How can a small helical protein hold on to a surface that is partly greasy and partly acidic? This site on elongation factor 1-beta from Methanothrix mixes nonpolar side chains, which gain from being shielded from water, with carboxylates and loop backbone, which need polar partners once they are covered. A binder has to accommodate both within a small area.

Target sequence: MGDAAVRMKVMPESTDVDLEKLAEDIRKAVPSFARMHAIEQKPIAFGLKALIVVTIMDDKGGRSPDEIEEAVRKLPGVESVEVEEVGLI

Starting binder, 78 residues: NALARVAFRELGNRPDDPDALAALVPDVKDFFEAQPDILQEPEFANPRILYDRLMAAYDGGASADELVQIVRDWKASQ

The two are predicted to dock like this:
Amino acid sequence: MGDAAVRMKVMPESTDVDLEKLAEDIRKAVPSFARMHAIEQKPIAFGLKALIVVTIMDDKGGRSPDEIEEAVRKLPGVESVEVEEVGLI
Amino acid sequence: NALARVAFRELGNRPDDPDALAALVPDVKDFFEAQPDILQEPEFANPRILYDRLMAAYDGGASADELVQIVRDWKASQ
Repeated sequence: MGDAAVRMKVMPESTDVDLEKLAEDIRKAVPSFARMHAIEQKPIAFGLKALIVVTIMDDKGGRSPDEIEEAVRKLPGVESVEVEEVGLI
Repeated sequence: NALARVAFRELGNRPDDPDALAALVPDVKDFFEAQPDILQEPEFANPRILYDRLMAAYDGGASADELVQIVRDWKASQ
């Protein structure tokens, strides 16, 4: 069974969002069929930083990256979530 | 456009900190000048009123307190 790496860009609602708290909320929100690989902060514009989130899931397990994306989108402080890449590994 | 929405949210969040607002305005100006078509989108028709007033005042040498008042007046009209 192969794995897929799902890379998402998580845009916070404002620079007031506590990015460490949001990162922790993301780790807790990742569904059980996936696992956290990495979260990094990336400067975007006017002092705003996005979180770049990489999770690993079974590419043939019948689940979708959309489920991870939606779980994160519902968290407080999230403006948008964009799946940037899904890579087989 | 998520980043444009955040830019306007940031402008609206700073009226209680004039120095922070004054520092933010040129960064927001640079962002929209690099991507001028964003402000023409229907979603931004009203926020564009705030943008135009802020940038005109900023370019004209407005104080931080004057910029704060522009944001407050626009918010009050919402």

The target's strands contribute M11, P12, I44, A45, L48 and E79, and its loops contribute E13 through D16, F46 and G47. In the starting binder, helix 1 runs along the site, with R5 and R9 forming salt bridges to target E79, and E10 and R14 hydrogen bonding to target T15. Binder L3 and A7 join L24, D27 and F31 of helix 2 around target F46.

All structures and binding effects here are computed, and however plausible, none has been measured. Each mutant is made from, and compared with, the best design so far, called the template. Mutations always refer to the binder.

## Mutant 1: D27E

D27, in helix 2, rests against target F46. Lengthening it to glutamate is computed to be favorable. E27 still touches the ring, while binder V28 gains contact with F46 and binder L3 with target A45. The extra methylene probably offers the ring more nonpolar surface while keeping the charge. D27E enters the template.

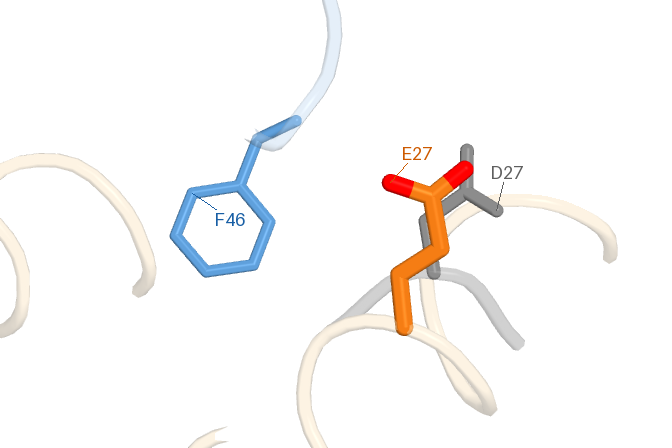
D27E beside target F46, with the old side chain in gray, the new one in orange and target residues in blue. Each close-up shows one of several predicted models, with close polar atoms joined by dashes; the text counts only contacts that most of the models share.

## Mutant 2: A2H

A2, near the start of helix 1, only grazes target M11, E79 and S80. Histidine here is computed to be strongly favorable. H2 lies against M11 and E79 and hydrogen bonds to the backbone of target P12 and E13. Elsewhere, binder V6 reaches target F46 and binder R9 pairs with target D16, although binder L3 loses contact with target M11, A45 and F46.

The imidazole seems well suited to this mixed patch, with a flat face for packing and nitrogens for hydrogen bonding. The template now carries A2H and D27E.

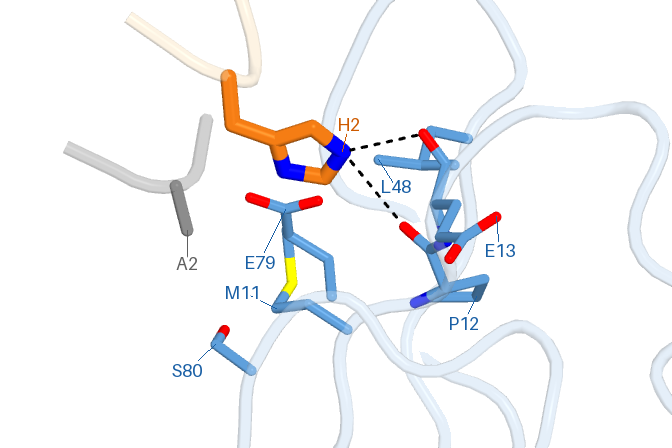
A2H among target M11, P12, E13, L48, E79 and S80.

## Mutant 3: K75R

K75 sits in helix 4 and has no lasting contact with the target. The change to arginine is computed to be neutral. R75 also stays clear of the interface, so this exchange of positive side chains has little to act on. The template is unchanged.

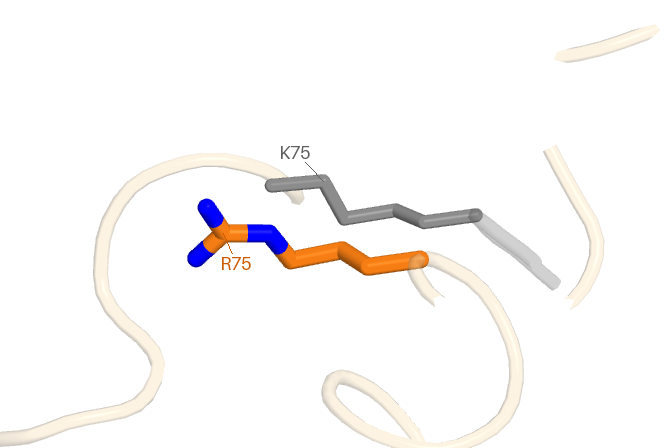
K75R, with no target residue near enough to be drawn.

## Mutant 4: V28M

V28 is one of the helix 2 residues touching target F46. With methionine in its place, the computed effect is neutral. M28 keeps that contact, and binder L3 regains target A45 while binder V6 loses F46. The longer nonpolar side chain appears to trade one bit of packing for another, and valine stays.

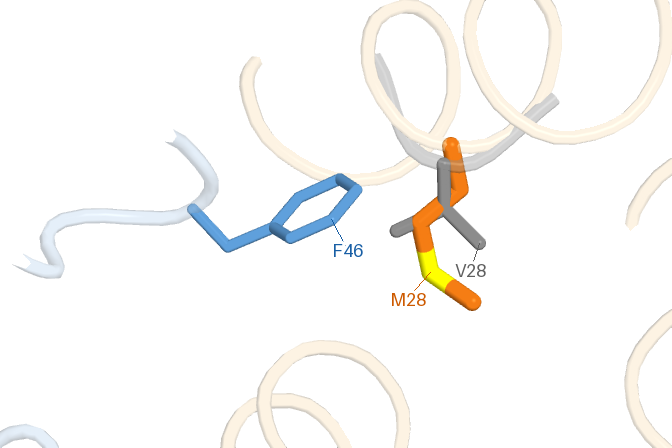
V28M next to target F46.

## Mutant 5: L3Q/R5W/E10D/E27Q

In the template, L3 touches target I44, R5 pairs with target E79, E10 hydrogen bonds to target T15, and E27 meets both the side chain and the backbone of target F46. Replacing all four is computed to be strongly unfavorable, and no reliable binding arrangement emerges. Losing a nonpolar contact and a salt bridge while shortening a hydrogen-bonding side chain may be too much at once, but no single mutation can be blamed.

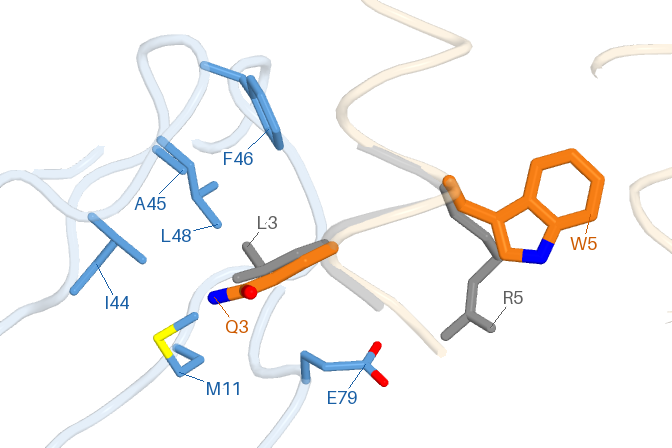
L3Q and R5W laid onto the template's pose, near target M11, I44, F46 and E79.

## Mutant 6: F31Y

F31, in helix 2, sets its ring against target F46. Adding a hydroxyl is computed to make essentially no difference. Y31 makes the same contact, which suggests that either aromatic ring serves. The template keeps F31.

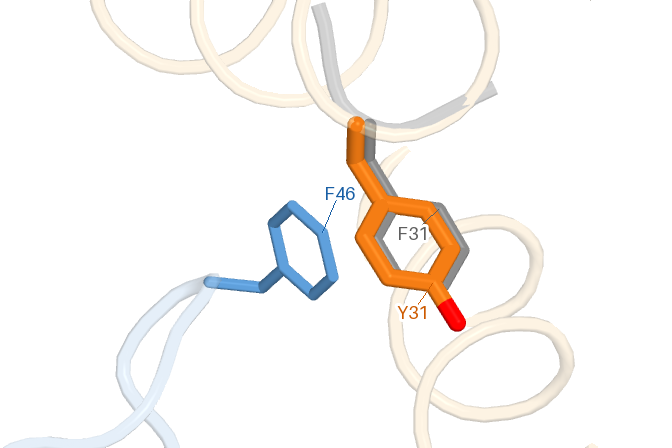
F31Y next to target F46.

## Mutant 7: H2N

H2 touches target M11 and E79 and hydrogen bonds to the backbone of target P12 and E13. Asparagine proves strongly unfavorable in the computation. N2 retains only the contact with E79. An amide can often imitate histidine's hydrogen bonding, but here it probably lacks the reach and shape of the ring.

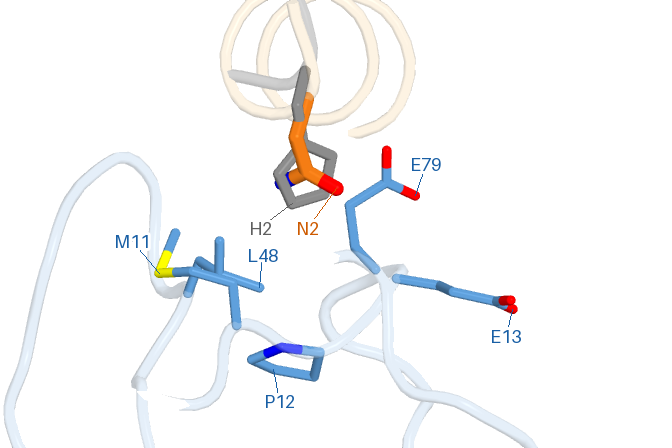
H2N among target M11, P12, E13, L48 and E79.

## Mutant 8: A7W/E27I/V28W/F31M

A7, E27, V28 and F31 all touch target F46, and E27 also hydrogen bonds to its backbone. The combination is computed to be strongly unfavorable. The binder no longer settles into a dependable position, so new contacts cannot be assigned. Two tryptophans may well overfill the space around F46, though the other mutations could contribute.

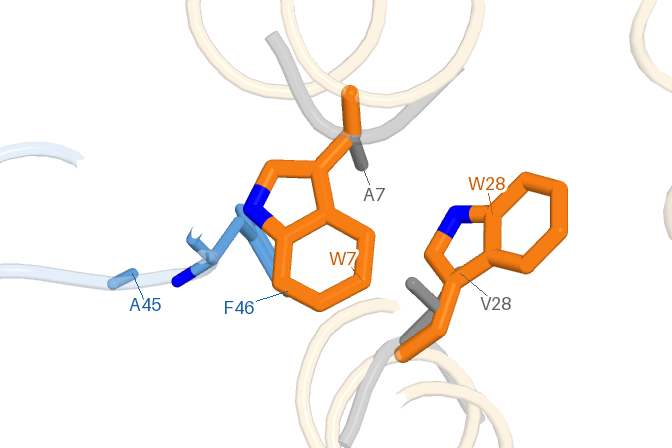
A7W and V28W laid onto the template's pose, beside target A45 and F46.

## Mutant 9: H2L/L3M/E27L/V28Y

H2 bonds to the target backbone at P12 and E13, L3 touches target I44, and E27 and V28 flank target F46. For this set, the computed effect is strongly unfavorable, and the model cannot place the binder with confidence. Leucine side chains cannot form the hydrogen bonds of H2 or E27, which is one possible cause among the four changes.

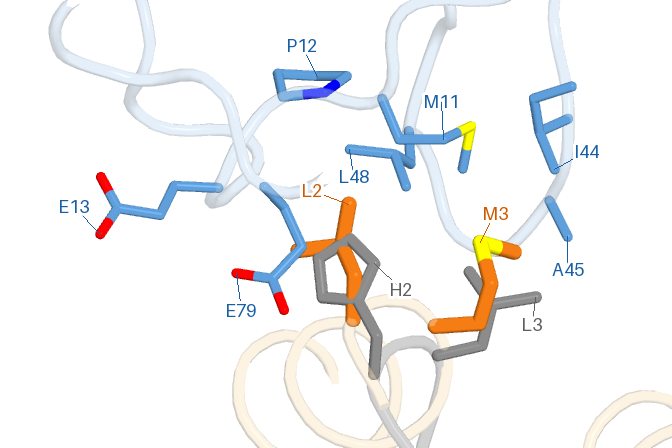
H2L and L3M near target M11, P12, E13, I44 and E79.

## Mutant 10: H2E/L3Y/R5Q/E27R

H2 and R5 both meet target E79, the latter through a salt bridge, while L3 touches target I44 and E27 touches target F46. Together the mutations are computed to be strongly unfavorable, leaving the geometry of the complex uncertain. A glutamate at position 2 would face acidic E79 just as the nearby arginine is removed, so repulsion is a plausible part of the cost.

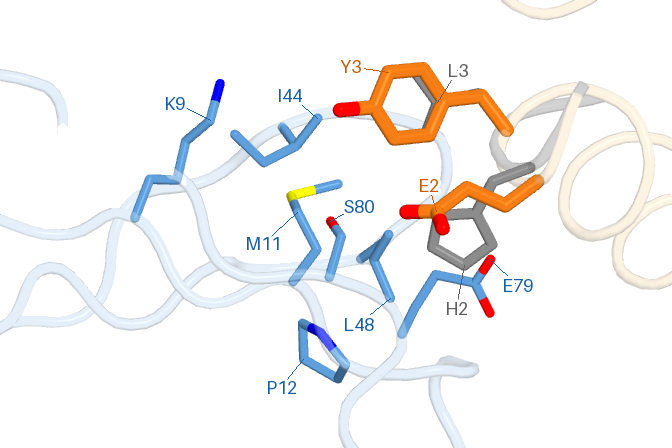
H2E and L3Y laid onto the template's pose, near target M11, P12, I44 and E79.

## Mutant 11: H2A/A7L/A22E/F31Y

H2 sits against target M11 and E79 and bonds to the neighboring backbone, A7 and F31 touch target F46, and A22 in helix 2 has no regular target partner. This mutant is computed to be strongly unfavorable.

The binder shifts. A2 touches only M11, L7 and Y31 meet F46, and E22 stays out of contact. Binder V6 moves from F46 to target E13 and E79, binder L3 picks up F46, and the salt bridge from binder R9 to target D16 is lost. Undoing A2H probably explains much of the result, given mutant 2, and the larger L7 may add to it.

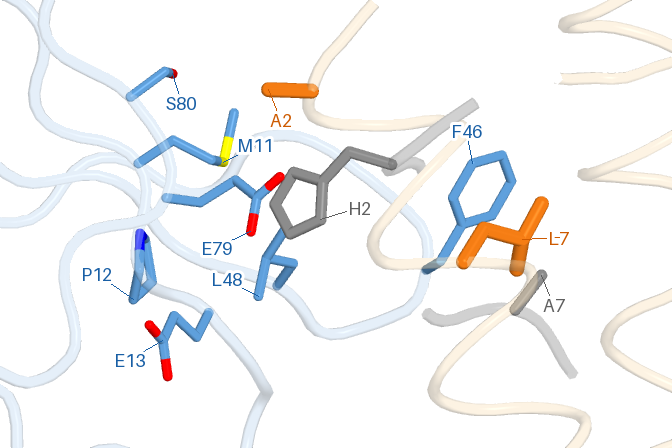
H2A and A7L with target M11, P12, E13, F46 and E79.

## Mutant 12: R5N/P15A/F31Y/K75R

R5 forms a salt bridge with target E79 and F31 touches target F46, whereas binder P15, in a loop, and K75 make no persistent target contact. The four mutations together are computed to be favorable.

N5 gives up the salt bridge, Y31 stays on F46, and A15 and R75 remain off the interface. Binder E10 now touches F46 and binder R14 hydrogen bonds to its backbone, while binder H2 loses target M11 and its bond to the E13 backbone. F31Y and K75R are each neutral alone, which hints at R5N, P15A or a joint effect, but the contacts do not settle the cause. All four enter the template.

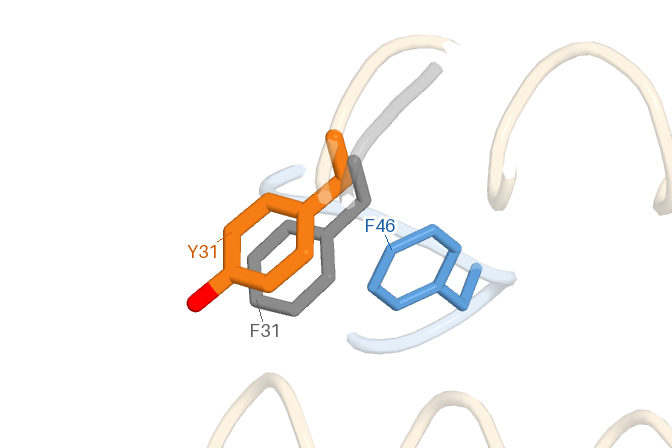
F31Y, one of this mutant's mutations, beside target F46.

## Mutant 13: V6Y/A7I/R9L/E27V

V6 lies against target F46 and L48, A7 and E27 touch F46, and R9 pairs with target D16. The computed result of changing them all is strongly unfavorable. No trustworthy bound structure is found. Added bulk at positions 6 and 7 may hold helix 1 away from the target, and leucine cannot replace the R9 salt bridge.

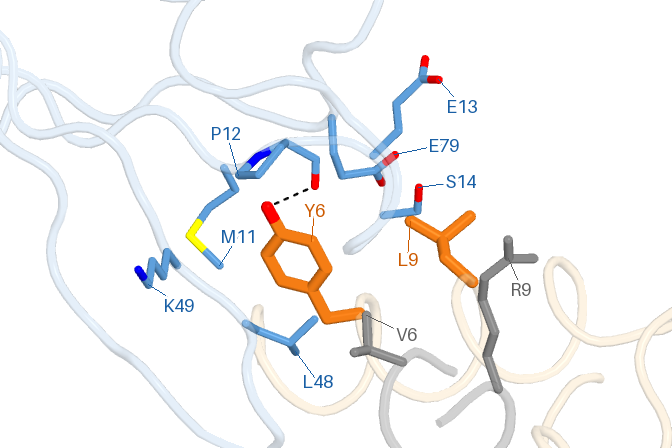
V6Y and R9L near target M11, P12, E13, S14, L48 and E79.

## Mutant 14: R9G/E10R/R14E/Y31F

R9 pairs with target D16, E10 hydrogen bonds to target T15, R14 bonds to the backbone of target F46, and Y31 touches the F46 side chain. This set is computed to be strongly unfavorable.

G9 and E14 lose touch with the target. R10 lies against T15 and F46 but bonds to the F46 backbone instead of T15, and F31 keeps its contact. The loss of the original polar network is a likely cause, and glycine may also weaken the helix.

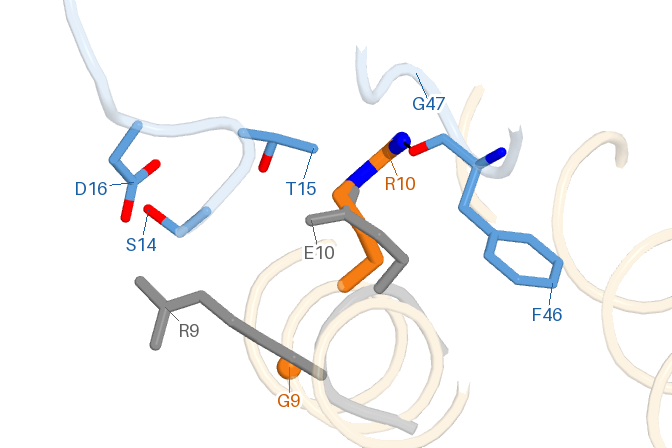
E10R and R9G near target S14, T15, D16, F46 and G47.

## Mutant 15: V28T

V28 contacts target F46, and threonine swaps one of its methyl groups for a hydroxyl. The swap is computed to be unfavorable. T28 still touches F46, but binder E10 and R14 lose their contacts with that residue. Since methionine is tolerated here, polarity beside the ring seems a likelier problem than size.

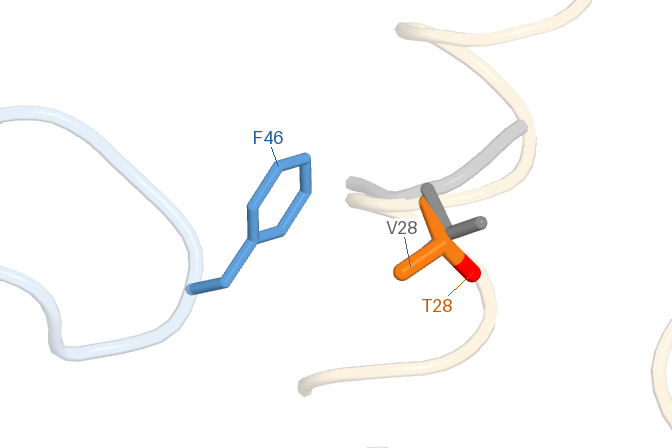
V28T next to target F46.

## Mutant 16: A7I

A7 presents a lone methyl group to target F46. Isoleucine is computed to be strongly unfavorable. I7 still meets F46, but the binder is displaced and its V6 loses the ring. Binder H2 leaves target P12 and E13 for E79 and S80, and binder N5 also bonds to E79. The branched side chain probably acts as a wedge, which fits the poor predictions for every mutant that enlarges position 7.

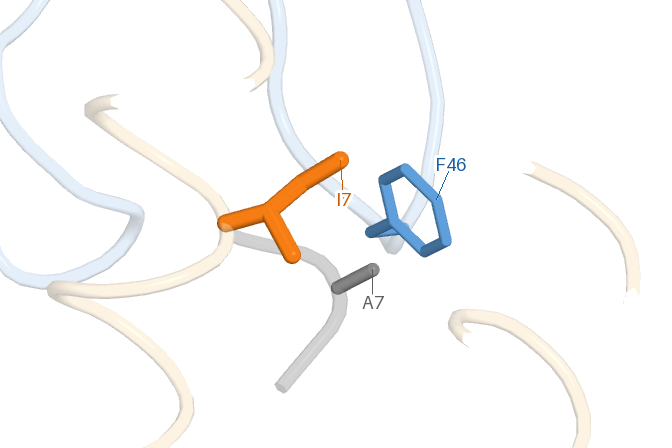
A7I next to target F46.

## Mutant 17: E10W

E10 hydrogen bonds to target T15 and lies against both T15 and F46. With tryptophan, the computed effect is strongly unfavorable, and the binder finds no convincing place on the target. The rigid indole probably fits poorly between the two loops and cannot accept a hydrogen bond as glutamate does.

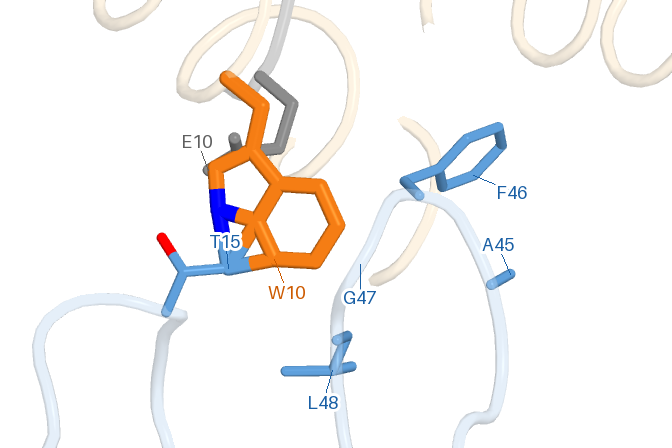
E10W among target T15, A45, F46, G47 and L48.

## Mutant 18: V6L

V6 nestles against target F46 and L48. Extending it to leucine is computed to be unfavorable. L6 keeps both contacts, and binder H2 even regains its bond to the backbone of target E13. The contacts therefore do not explain the loss, though a tight space may suit valine better. The template stands.

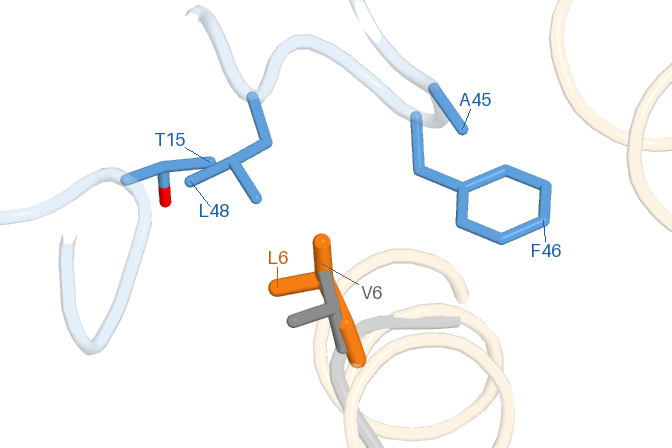
V6L among target T15, A45, F46 and L48.

## What the target wants

The best design is mutant 12, which carries A2H/R5N/P15A/D27E/F31Y/K75R relative to the start. Its interface is modelled with confidence, and the overall change is computed to be strongly favorable.

Final sequence: NHLANVAFRELGNRADDPDALAALVPEVKDYFEAQPDILQEPEFANPRILYDRLMAAYDGGASADELVQIVRDWRASQ

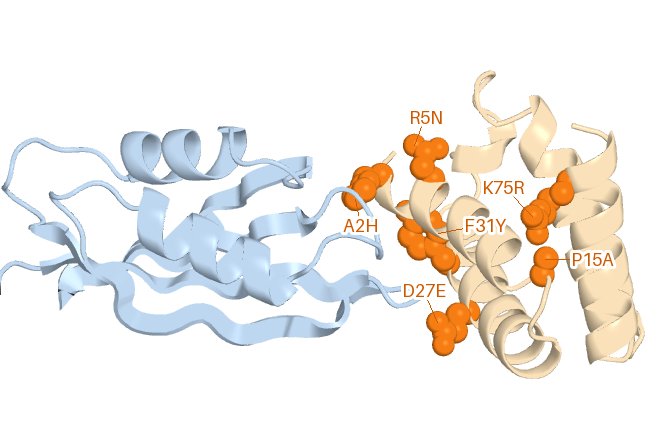
The final complex, with the target in pale blue, the binder in pale orange and the side chains that differ from the start as orange spheres.

The predictions favor a close-fitting, largely nonpolar cradle for target F46, built from binder V6, A7, L24, E27, V28 and Y31, with L3 covering target I44. They prefer alanine at position 7, valine at 6, glutamate over aspartate at 27, a nonpolar side chain such as valine or methionine at 28, and either phenylalanine or tyrosine at 31.

Polar contacts frame this cradle. Histidine at binder position 2, the largest predicted gain from a single mutation, bonds to the backbone of target P12 and touches E13 and E79. Binder R9 pairs with target D16, E10 bonds to target T15, and R14 bonds to the F46 backbone, although the two arginines are never tested alone. The salt bridge from position 5 appears dispensable, at least alongside the other mutations of mutant 12.

The predictions argue against replacing H2, adding bulk at positions 6, 7 or 10, putting a hydroxyl at 28, or rebuilding several of these contacts at once.